# Mutating a minibinder against 4-hydroxybenzoyl-CoA thioesterase

Our target is 4-hydroxybenzoyl-CoA thioesterase from Betaproteobacteria.

Target sequence: MKPSRLEFVVDFADCDPARIVYYPRYFEWFDRATERLFRERGLAWPELWAQYRLAGFPIVDAAAKFLGPSRFGDHIIIESWIGEWRNKLFQVQHRVINADQTVVEGHELRVWALRDPVNPEGMKAGPIPMEIRARFEE

Starting binder: EVMSVNLTDEKFEKAKEYVKKHGSPEALKRLEKIIENYKKYREIFGGDALFKFFDDLHYFLKEYFDLYEKLFKILFFS

Backbone model:
Amino acid sequence: MKPSRLEFVVDFADCDPARIVYYPRYFEWFDRATERLFRERGLAWPELWAQYRLAGFPIVDAAAKFLGPSRFGDHIIIESWIGEWRNKLFQVQHRVINADQTVVEGHELRVWALRDPVNPEGMKAGPIPMEIRARFEE
Amino acid sequence: EVMSVNLTDEKFEKAKEYVKKHGSPEALKRLEKIIENYKKYREIFGGDALFKFFDDLHYFLKEYFDLYEKLFKILFFS
């Protein structure tokens, strides 16, 4: 399974008053990295959502282990991959690399959320199609 | 050290009690509004509510810097 890579430079707005990255910001970066992971496998989210009538992939749990800080101006690499498939849920794993060191290890658990045909503002968890899972098995 | 973003009512109540004891009435009022907005949006928008909460909290903690370390630990490391 080949990880996807998302690269960028830490911006001033990403940092807390201690001048290191505000830790919850990593979870927003992981969200972007998950979108990249899907897009690289031909599963761009706008098309995917239309094809499978998805409301999205809401995050139902997330955690991260902080091994070292990142600061304004640092060049960040986020490597991401699917850690686990469940029937209606999937877990994405992330590794944040700064100056060739892993500084954060994180994950989120997401729902394969279908648009509710009865309530247009609602969503309903559904089984993840096997053809979707197969796109990540290389 | 592991940070969890499982934001429970128990964590929110502990956070409000800390700000009630160590902050101002204005700080408590703002924190209460941030939490209530998150709970409301969580029921409607799911995961997007979380990132909005993170942004609101970031602004709060920059303004009320004296509360930062303990409040952050209550919400994410308890």

Every structure and outcome we discuss is a computational prediction, and none has been measured.

## Round 1: E1R+F51H

We take the starting binder as our template and mutate two residues. Glu1 makes a backbone hydrogen bond with target Phe66, and Phe51 rests against Phe27, Glu28 and Asp31 on a target helix.

The pair is predicted to be strongly deleterious, so we keep the template. No reliable bound structure emerges. Lost phenyl packing is a plausible cause, but we cannot separate the two mutations.

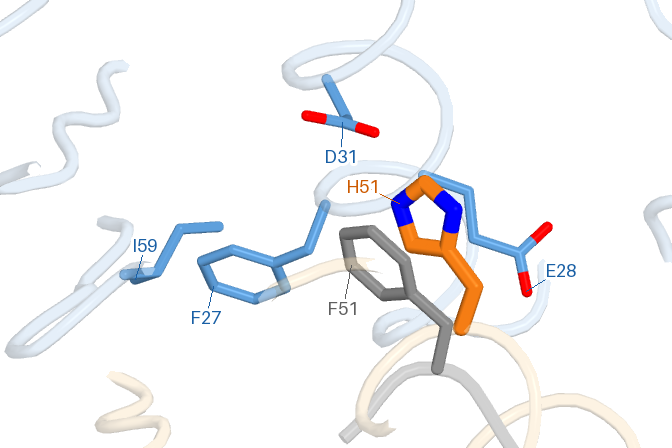
F51H, with the old side chain gray, the new one orange, and target Phe27, Glu28, Asp31 and Ile59 blue. Throughout, dashed lines are the polar contacts of just the one model drawn; a bond that most other predictions lack is treated as absent in the text.

## Round 2: G47S

Next we put serine in place of Gly47, which sits in the binder's third helix and just grazes target Pro58 and Ile59.

This is predicted to be beneficial and becomes our template. Serine packs against target Ile59 and hydrogen-bonds to its backbone. Gripping that loop probably outweighs the packing lost at binder Val2 and Met3.

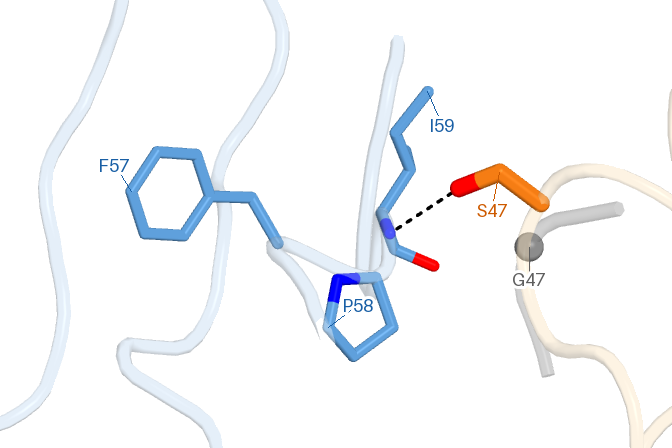
G47S beside target Phe57, Pro58 and Ile59.

## Round 3: L61F+F65P

Further along the binder, Leu61 only brushes target Tyr22, while Phe65, in the fourth helix, lies against target Pro17.

Together the mutations are predicted to be beneficial, and we carry both forward. Phe61 now packs against target Tyr22, and Pro65 keeps the Pro17 contact. Other contacts come and go, with binder Tyr68 gaining a hydrogen bond to target Asp16. Aromatic packing may help, as may proline near a helix start, but neither gets sole credit.

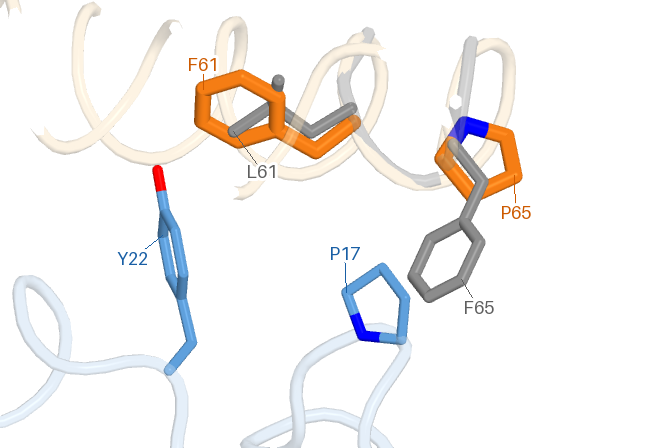
L61F+F65P with target Pro17 and Tyr22.

## Round 4: I44A+F51Y+F76R

Now take three binder positions at once. Ile44 skims target Glu121 and Met123, Phe76 skims target Pro24, and Phe51 presses against target Phe27, Glu28, Asp31 and Ile59.

The combination is predicted to be strongly deleterious, and we drop it. With no dependable complex to inspect, we can only suspect that an added hydroxyl or charge suits these packing sites poorly.

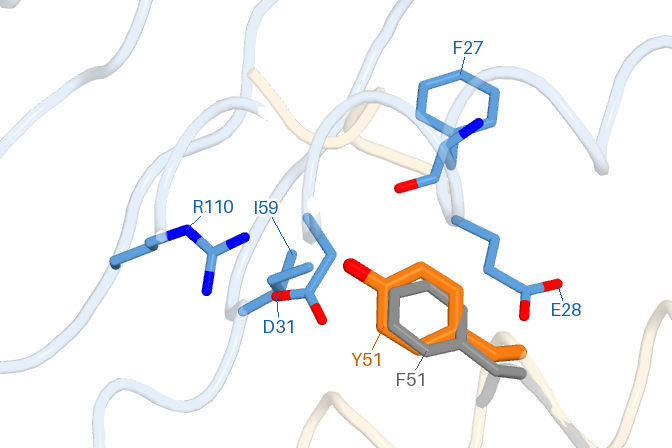
F51Y, overlaid on the template's pose, near target Phe27, Glu28, Asp31, Ile59 and Arg110.

## Round 5: M3V+V5Y+S47W

The binder's strand pairs with a target strand, Met3 bonding to target Ala64 and Val5 to target Ala62, backbone to backbone. Met3 also reaches target Tyr23, Pro24, Phe27 and Phe66, Val5 touches target Phe27 and Ala62, and Ser47 holds target Ile59.

This set is predicted to be strongly deleterious, so the template stands. Val3 retains only target Phe66, Tyr5 only Phe27, and both lose their backbone bonds. Trp47 adds contacts with target Asp61 and Ala62, apparently too little to offset the disrupted pairing.

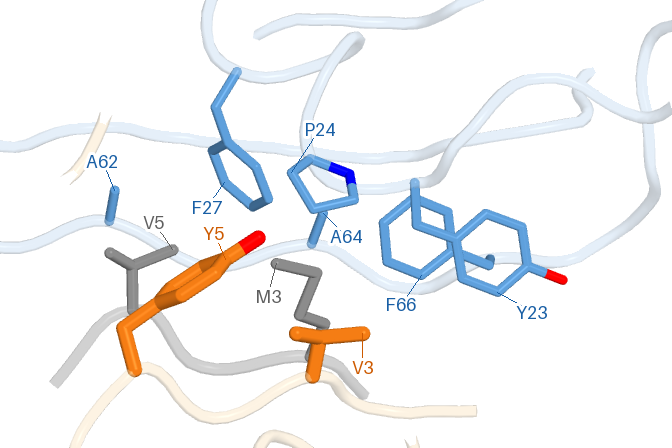
M3V+V5Y among target Tyr23, Pro24, Phe27, Ala62, Ala64 and Phe66.

## Round 6: D55I

Binder Asp55, on the third helix, forms a salt bridge with target Arg25. What happens with isoleucine there?

The change is predicted to be strongly deleterious, and aspartate stays. Isoleucine finds no lasting contact, and binder His58 also loses its hydrogen bond to Arg25. The likely problem is a charged arginine left without a polar partner.

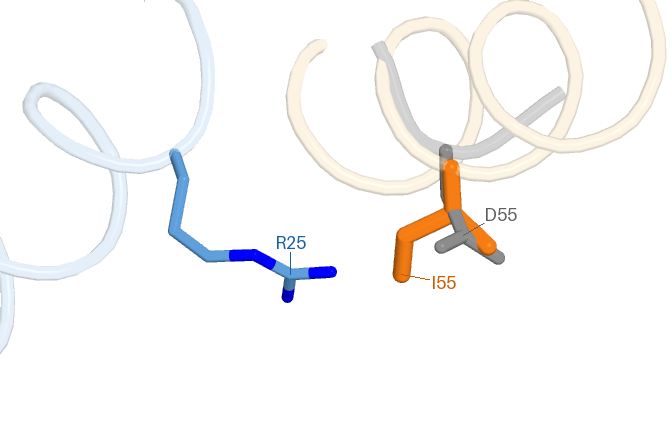
D55I opposite target Arg25.

## Round 7: H58Y

One helical turn along, we swap His58 for tyrosine. The histidine touches target Asp14 and Tyr22 and hydrogen-bonds to target Arg25, the Cys15 backbone and, through its own backbone, Tyr22.

Tyrosine is predicted to be neutral, so we retain histidine. The new residue preserves the Tyr22 contacts and bonds to the backbones of target Ala13 and Cys15, perhaps compensating for letting go of Asp14 and Arg25.

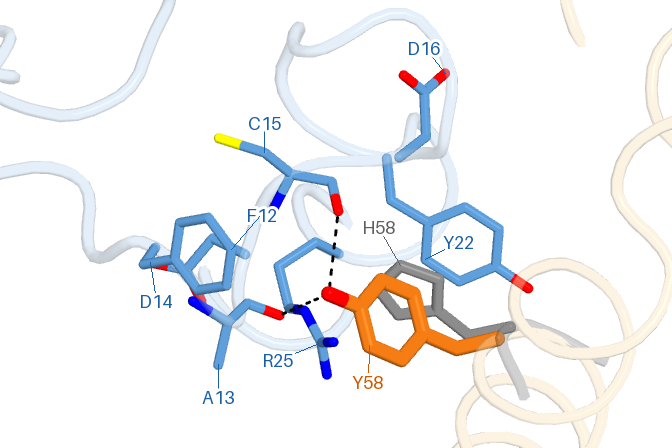
H58Y with target residues including Ala13, Asp14, Cys15, Tyr22 and Arg25.

## Round 8: M3F

Back on the binder's strand, phenylalanine replaces Met3, which nestles among target Tyr23, Pro24, Phe27 and Phe66.

We leave this one behind, as it is predicted to be deleterious. The ring keeps the same partners, but binder Glu1 loses its bond to target Phe66, and binder Phe54 loses target Phe27. Flexible methionine may fit with less disturbance to its neighbours.

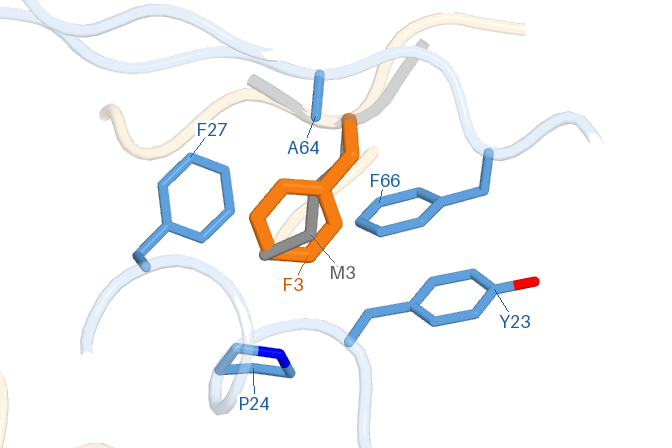
M3F amid target Tyr23, Pro24, Phe27, Ala64 and Phe66.

## Round 9: V5S+F76V

Here two binder side chains shrink: Val5, against target Phe27 and Ala62, and Phe76, at the fringe of target Pro24.

The result is predicted to be strongly deleterious, and neither mutation is kept. The binder cannot be placed with confidence. Serine may weaken both hydrophobic packing and the strand itself, though F76V could contribute.

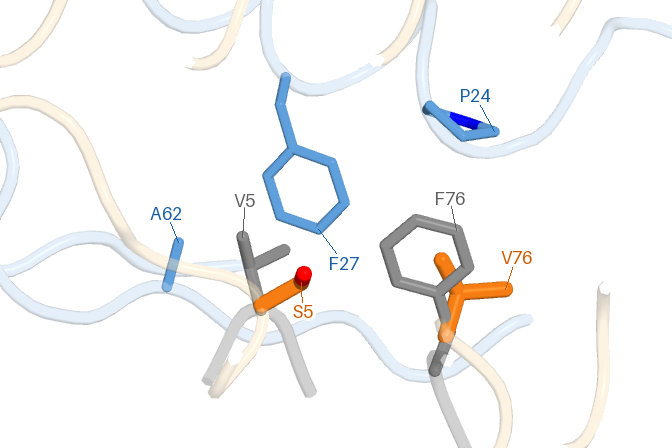
V5S+F76V, overlaid on the template's pose, with target Pro24, Phe27 and Ala62.

## Round 10: S4Y+H58K

Binder Ser4 lightly touches target Ala62 and Ala63, while His58 links the target's Cys15 loop to Arg25.

These mutations are predicted to be strongly deleterious, leaving the template unchanged. Tyr4 packs against target Ala63. Lys58 still bonds to the loop but brings positive charge close to target Arg25. Repulsion could explain why binder Phe61, Pro65 and Tyr68 all lose contacts, although lysine is not tested alone.

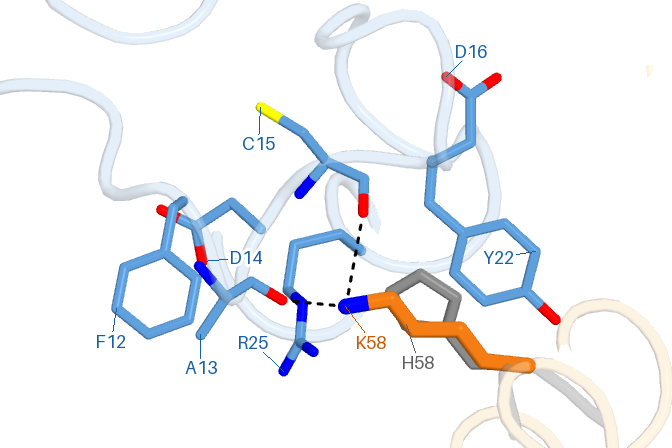
H58K near target Ala13, Cys15, Tyr22 and Arg25.

## Round 11: E1D+L57H

Consider binder Glu1, with its backbone bond to target Phe66, and Leu57, in marginal contact with target Tyr22.

Changing both is predicted to be strongly deleterious, and we discard the variant. There is no trustworthy bound model, and the old contacts do not explain so large an effect.

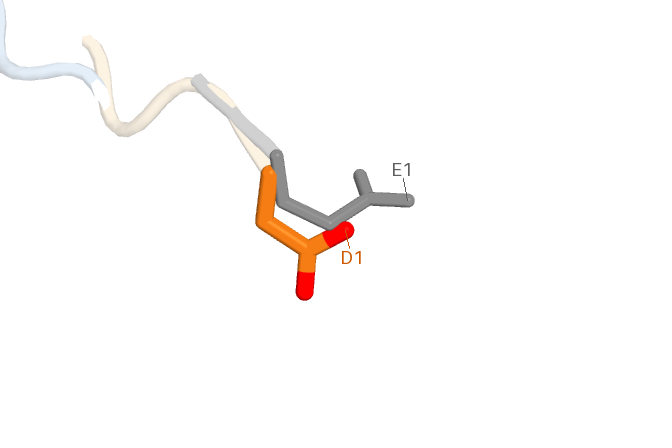
E1D, with no target residue close enough to be drawn.

## Round 12: S4T+E43N+F72M

On the binder, Ser4 grazes target Ala62 and Ala63, Glu43 has no stable target partner, and Phe72 leans on target Tyr23 and Pro24.

The trio is predicted to be beneficial and gives us a new template. Thr4 remains peripheral, Asn43 brushes target Glu121, and Met72 keeps only Pro24. Meanwhile, binder Tyr68, Phe76 and Phe77 gain packing against target Tyr22, Pro24 and Tyr23, respectively. Perhaps methionine lets the fourth helix settle, or threonine steadies the strand; we cannot tell which mutation matters.

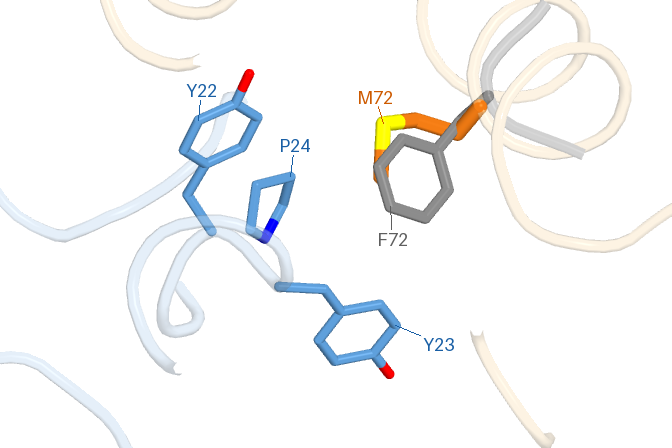
F72M beside target Tyr22, Tyr23 and Pro24.

## Round 13: T4M+V5G+F51R

Binder Val5 and Phe51 both pack against target Phe27, with Phe51 also meeting target Glu28 and Asp31. Thr4 only skims the target strand.

Replacing all three is predicted to be strongly deleterious, so we keep the template. No convincing complex results. Despite the acidic neighbours available to arginine, stripping hydrophobic cover from Phe27 may be costly, and glycine may loosen the strand.

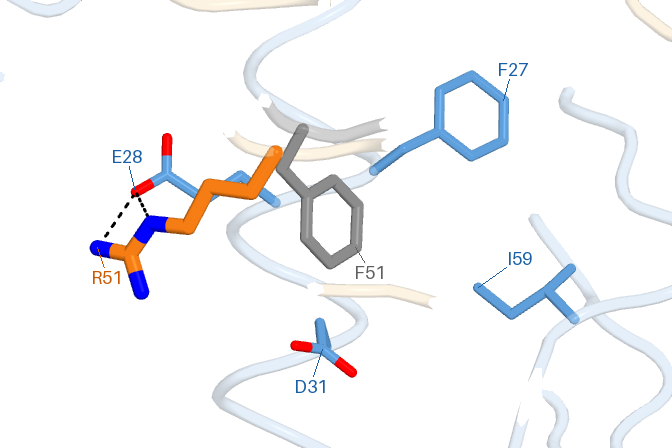
F51R facing target Phe27, Glu28, Asp31 and Ile59.

## Round 14: V2A+F61N+F76H

These mutations span the binder: Val2 rests on target Lys65, Phe61 on target Tyr22, and Phe76 on target Pro24.

Collectively they are predicted to be strongly deleterious, and none goes forward. The binder's placement is uncertain, but reducing hydrophobic surface at three packing sites is a reasonable explanation.

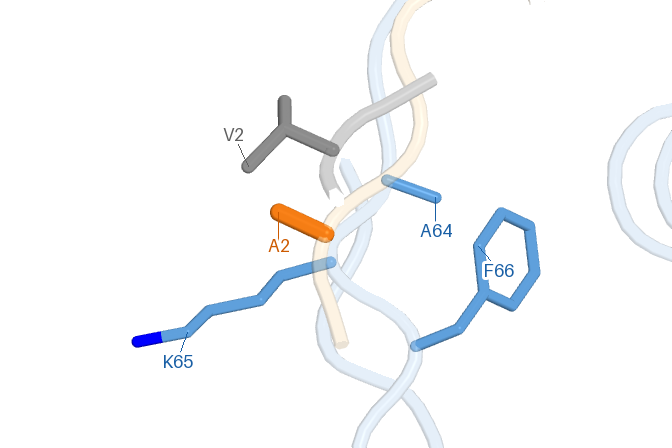
V2A, overlaid on the template's pose, beside target Ala64, Lys65 and Phe66.

## Round 15: V5I+D55Q

We return to binder Val5, against target Phe27 and Ala62, and Asp55, salt-bridged to target Arg25.

This pair is predicted to be neutral, and the template stays. Ile5 reproduces valine's contacts, while Gln55 hydrogen-bonds to Arg25. Compare that with D55I: a polar partner may be enough even without a charge, unless V5I is masking a cost.

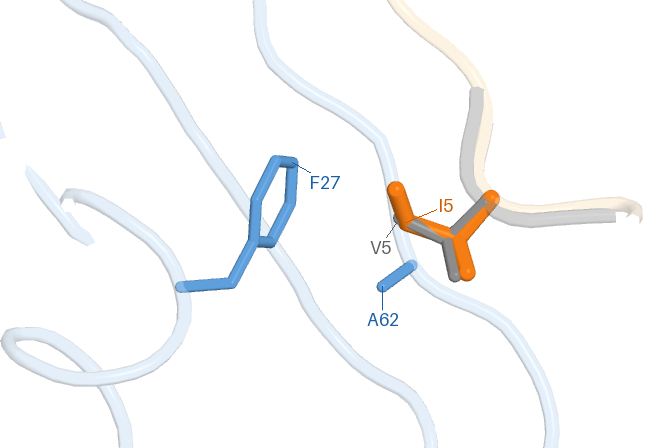
V5I with target Phe27 and Ala62.

## Round 16: F54M+M72W

Binder Phe54 and Met72 share target Pro24, and the Phe54 backbone hydrogen-bonds to target Tyr22.

The double mutation is predicted to be strongly deleterious and is set aside. Those contacts survive, and Trp72 adds target Tyr23, yet binder Phe77 loses target Tyr23 and Phe66. Bulky tryptophan may displace it, or Met54 may support the interface less well than a ring.

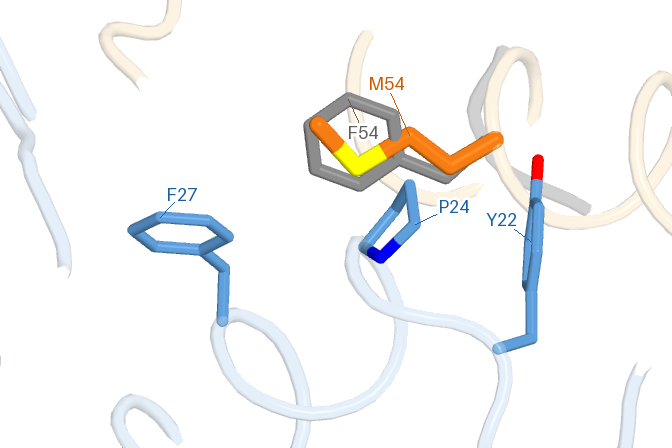
F54M near target Tyr22, Pro24 and Phe27.

## Round 17: T4S+L57Y

Binder Thr4 has glancing contact with target Ala62 and Ala63, as Leu57 does with target Tyr22.

The exchange is predicted to be strongly deleterious, so both residues stay as they are. The replacements hardly engage the target either, but binder His58 loses target Asp14, and Pro65 and Tyr68 lose target Pro17. Because earlier templates tolerate Ser4, we might suspect crowding by Tyr57.

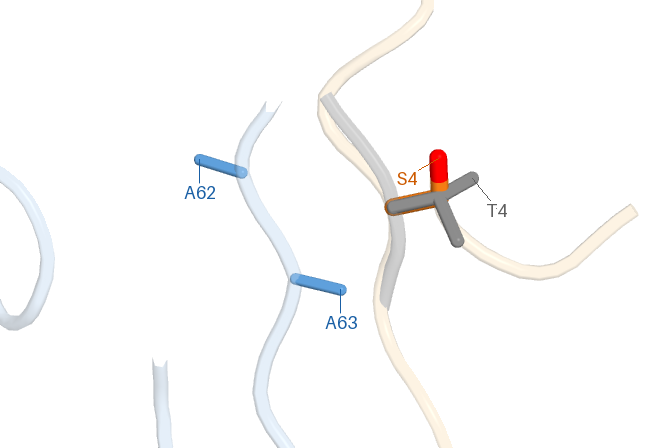
T4S alongside target Ala62 and Ala63.

## Round 18: I44N+H58N

Asparagine now replaces two binder residues: Ile44, which brushes target Glu121 and Met123, and His58, which engages target Asp14, Cys15, Tyr22 and Arg25.

This variant is predicted to be strongly deleterious, and we retain the template. Asn44 makes no persistent contact, while Asn58 holds only target Cys15 and Tyr22. Its shorter reach may matter, as may the lost hydrophobic side chain at binder position 44.

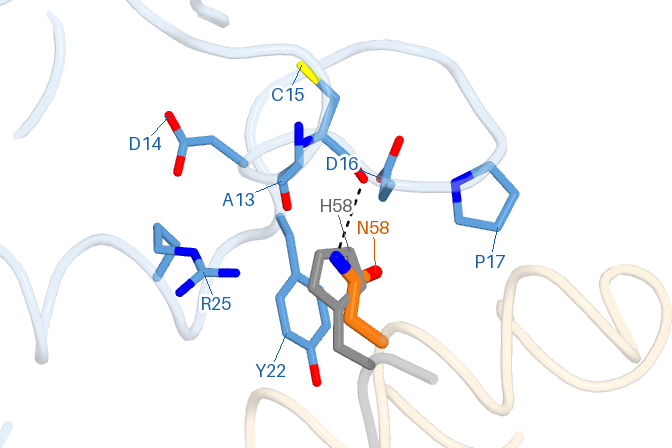
H58N with target residues including Asp14, Cys15, Tyr22 and Arg25.

## The resulting binder: S4T+E43N+G47S+L61F+F65P+F72M

Our best design is the template from round 12, which includes the mutations from rounds 2 and 3. It has a confidently modelled interface and is predicted to bind far better than the start.

Final sequence: EVMTVNLTDEKFEKAKEYVKKHGSPEALKRLEKIIENYKKYRNIFGSDALFKFFDDLHYFFKEYPDLYEKLMKILFFS

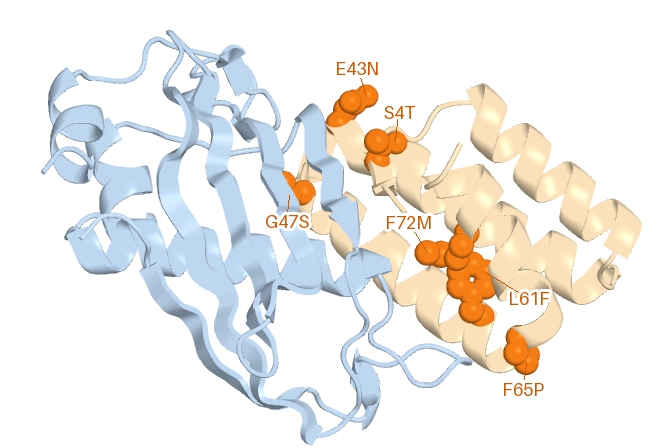
The whole final complex, with the target pale blue, the binder pale orange, and side chains that differ from the start as orange spheres.

So what does this target want? The predictions favor a binder strand paired with target Ala62, Ala64 and Phe66, carrying flexible methionine at position 3 and valine or isoleucine at 5. Along the binder's third helix, they favor serine at 47 for the target's Ile59 backbone, a hydrogen-bond acceptor at 55 for target Arg25, and histidine or tyrosine at 58 for the target's Cys15 loop.

With evidence only from combined mutations, they also favor phenylalanines at binder positions 51, 54, 61 and 76 and methionine at 72, covering target Tyr22, Pro24 and Phe27, plus proline at 65 against target Pro17.

The predictions argue against phenylalanine at binder position 3 and a hydrophobic residue at 55. More tentatively, they warn against positive charge at 58, replacing Phe51 or Leu57, and making position 5 tiny, polar or aromatic.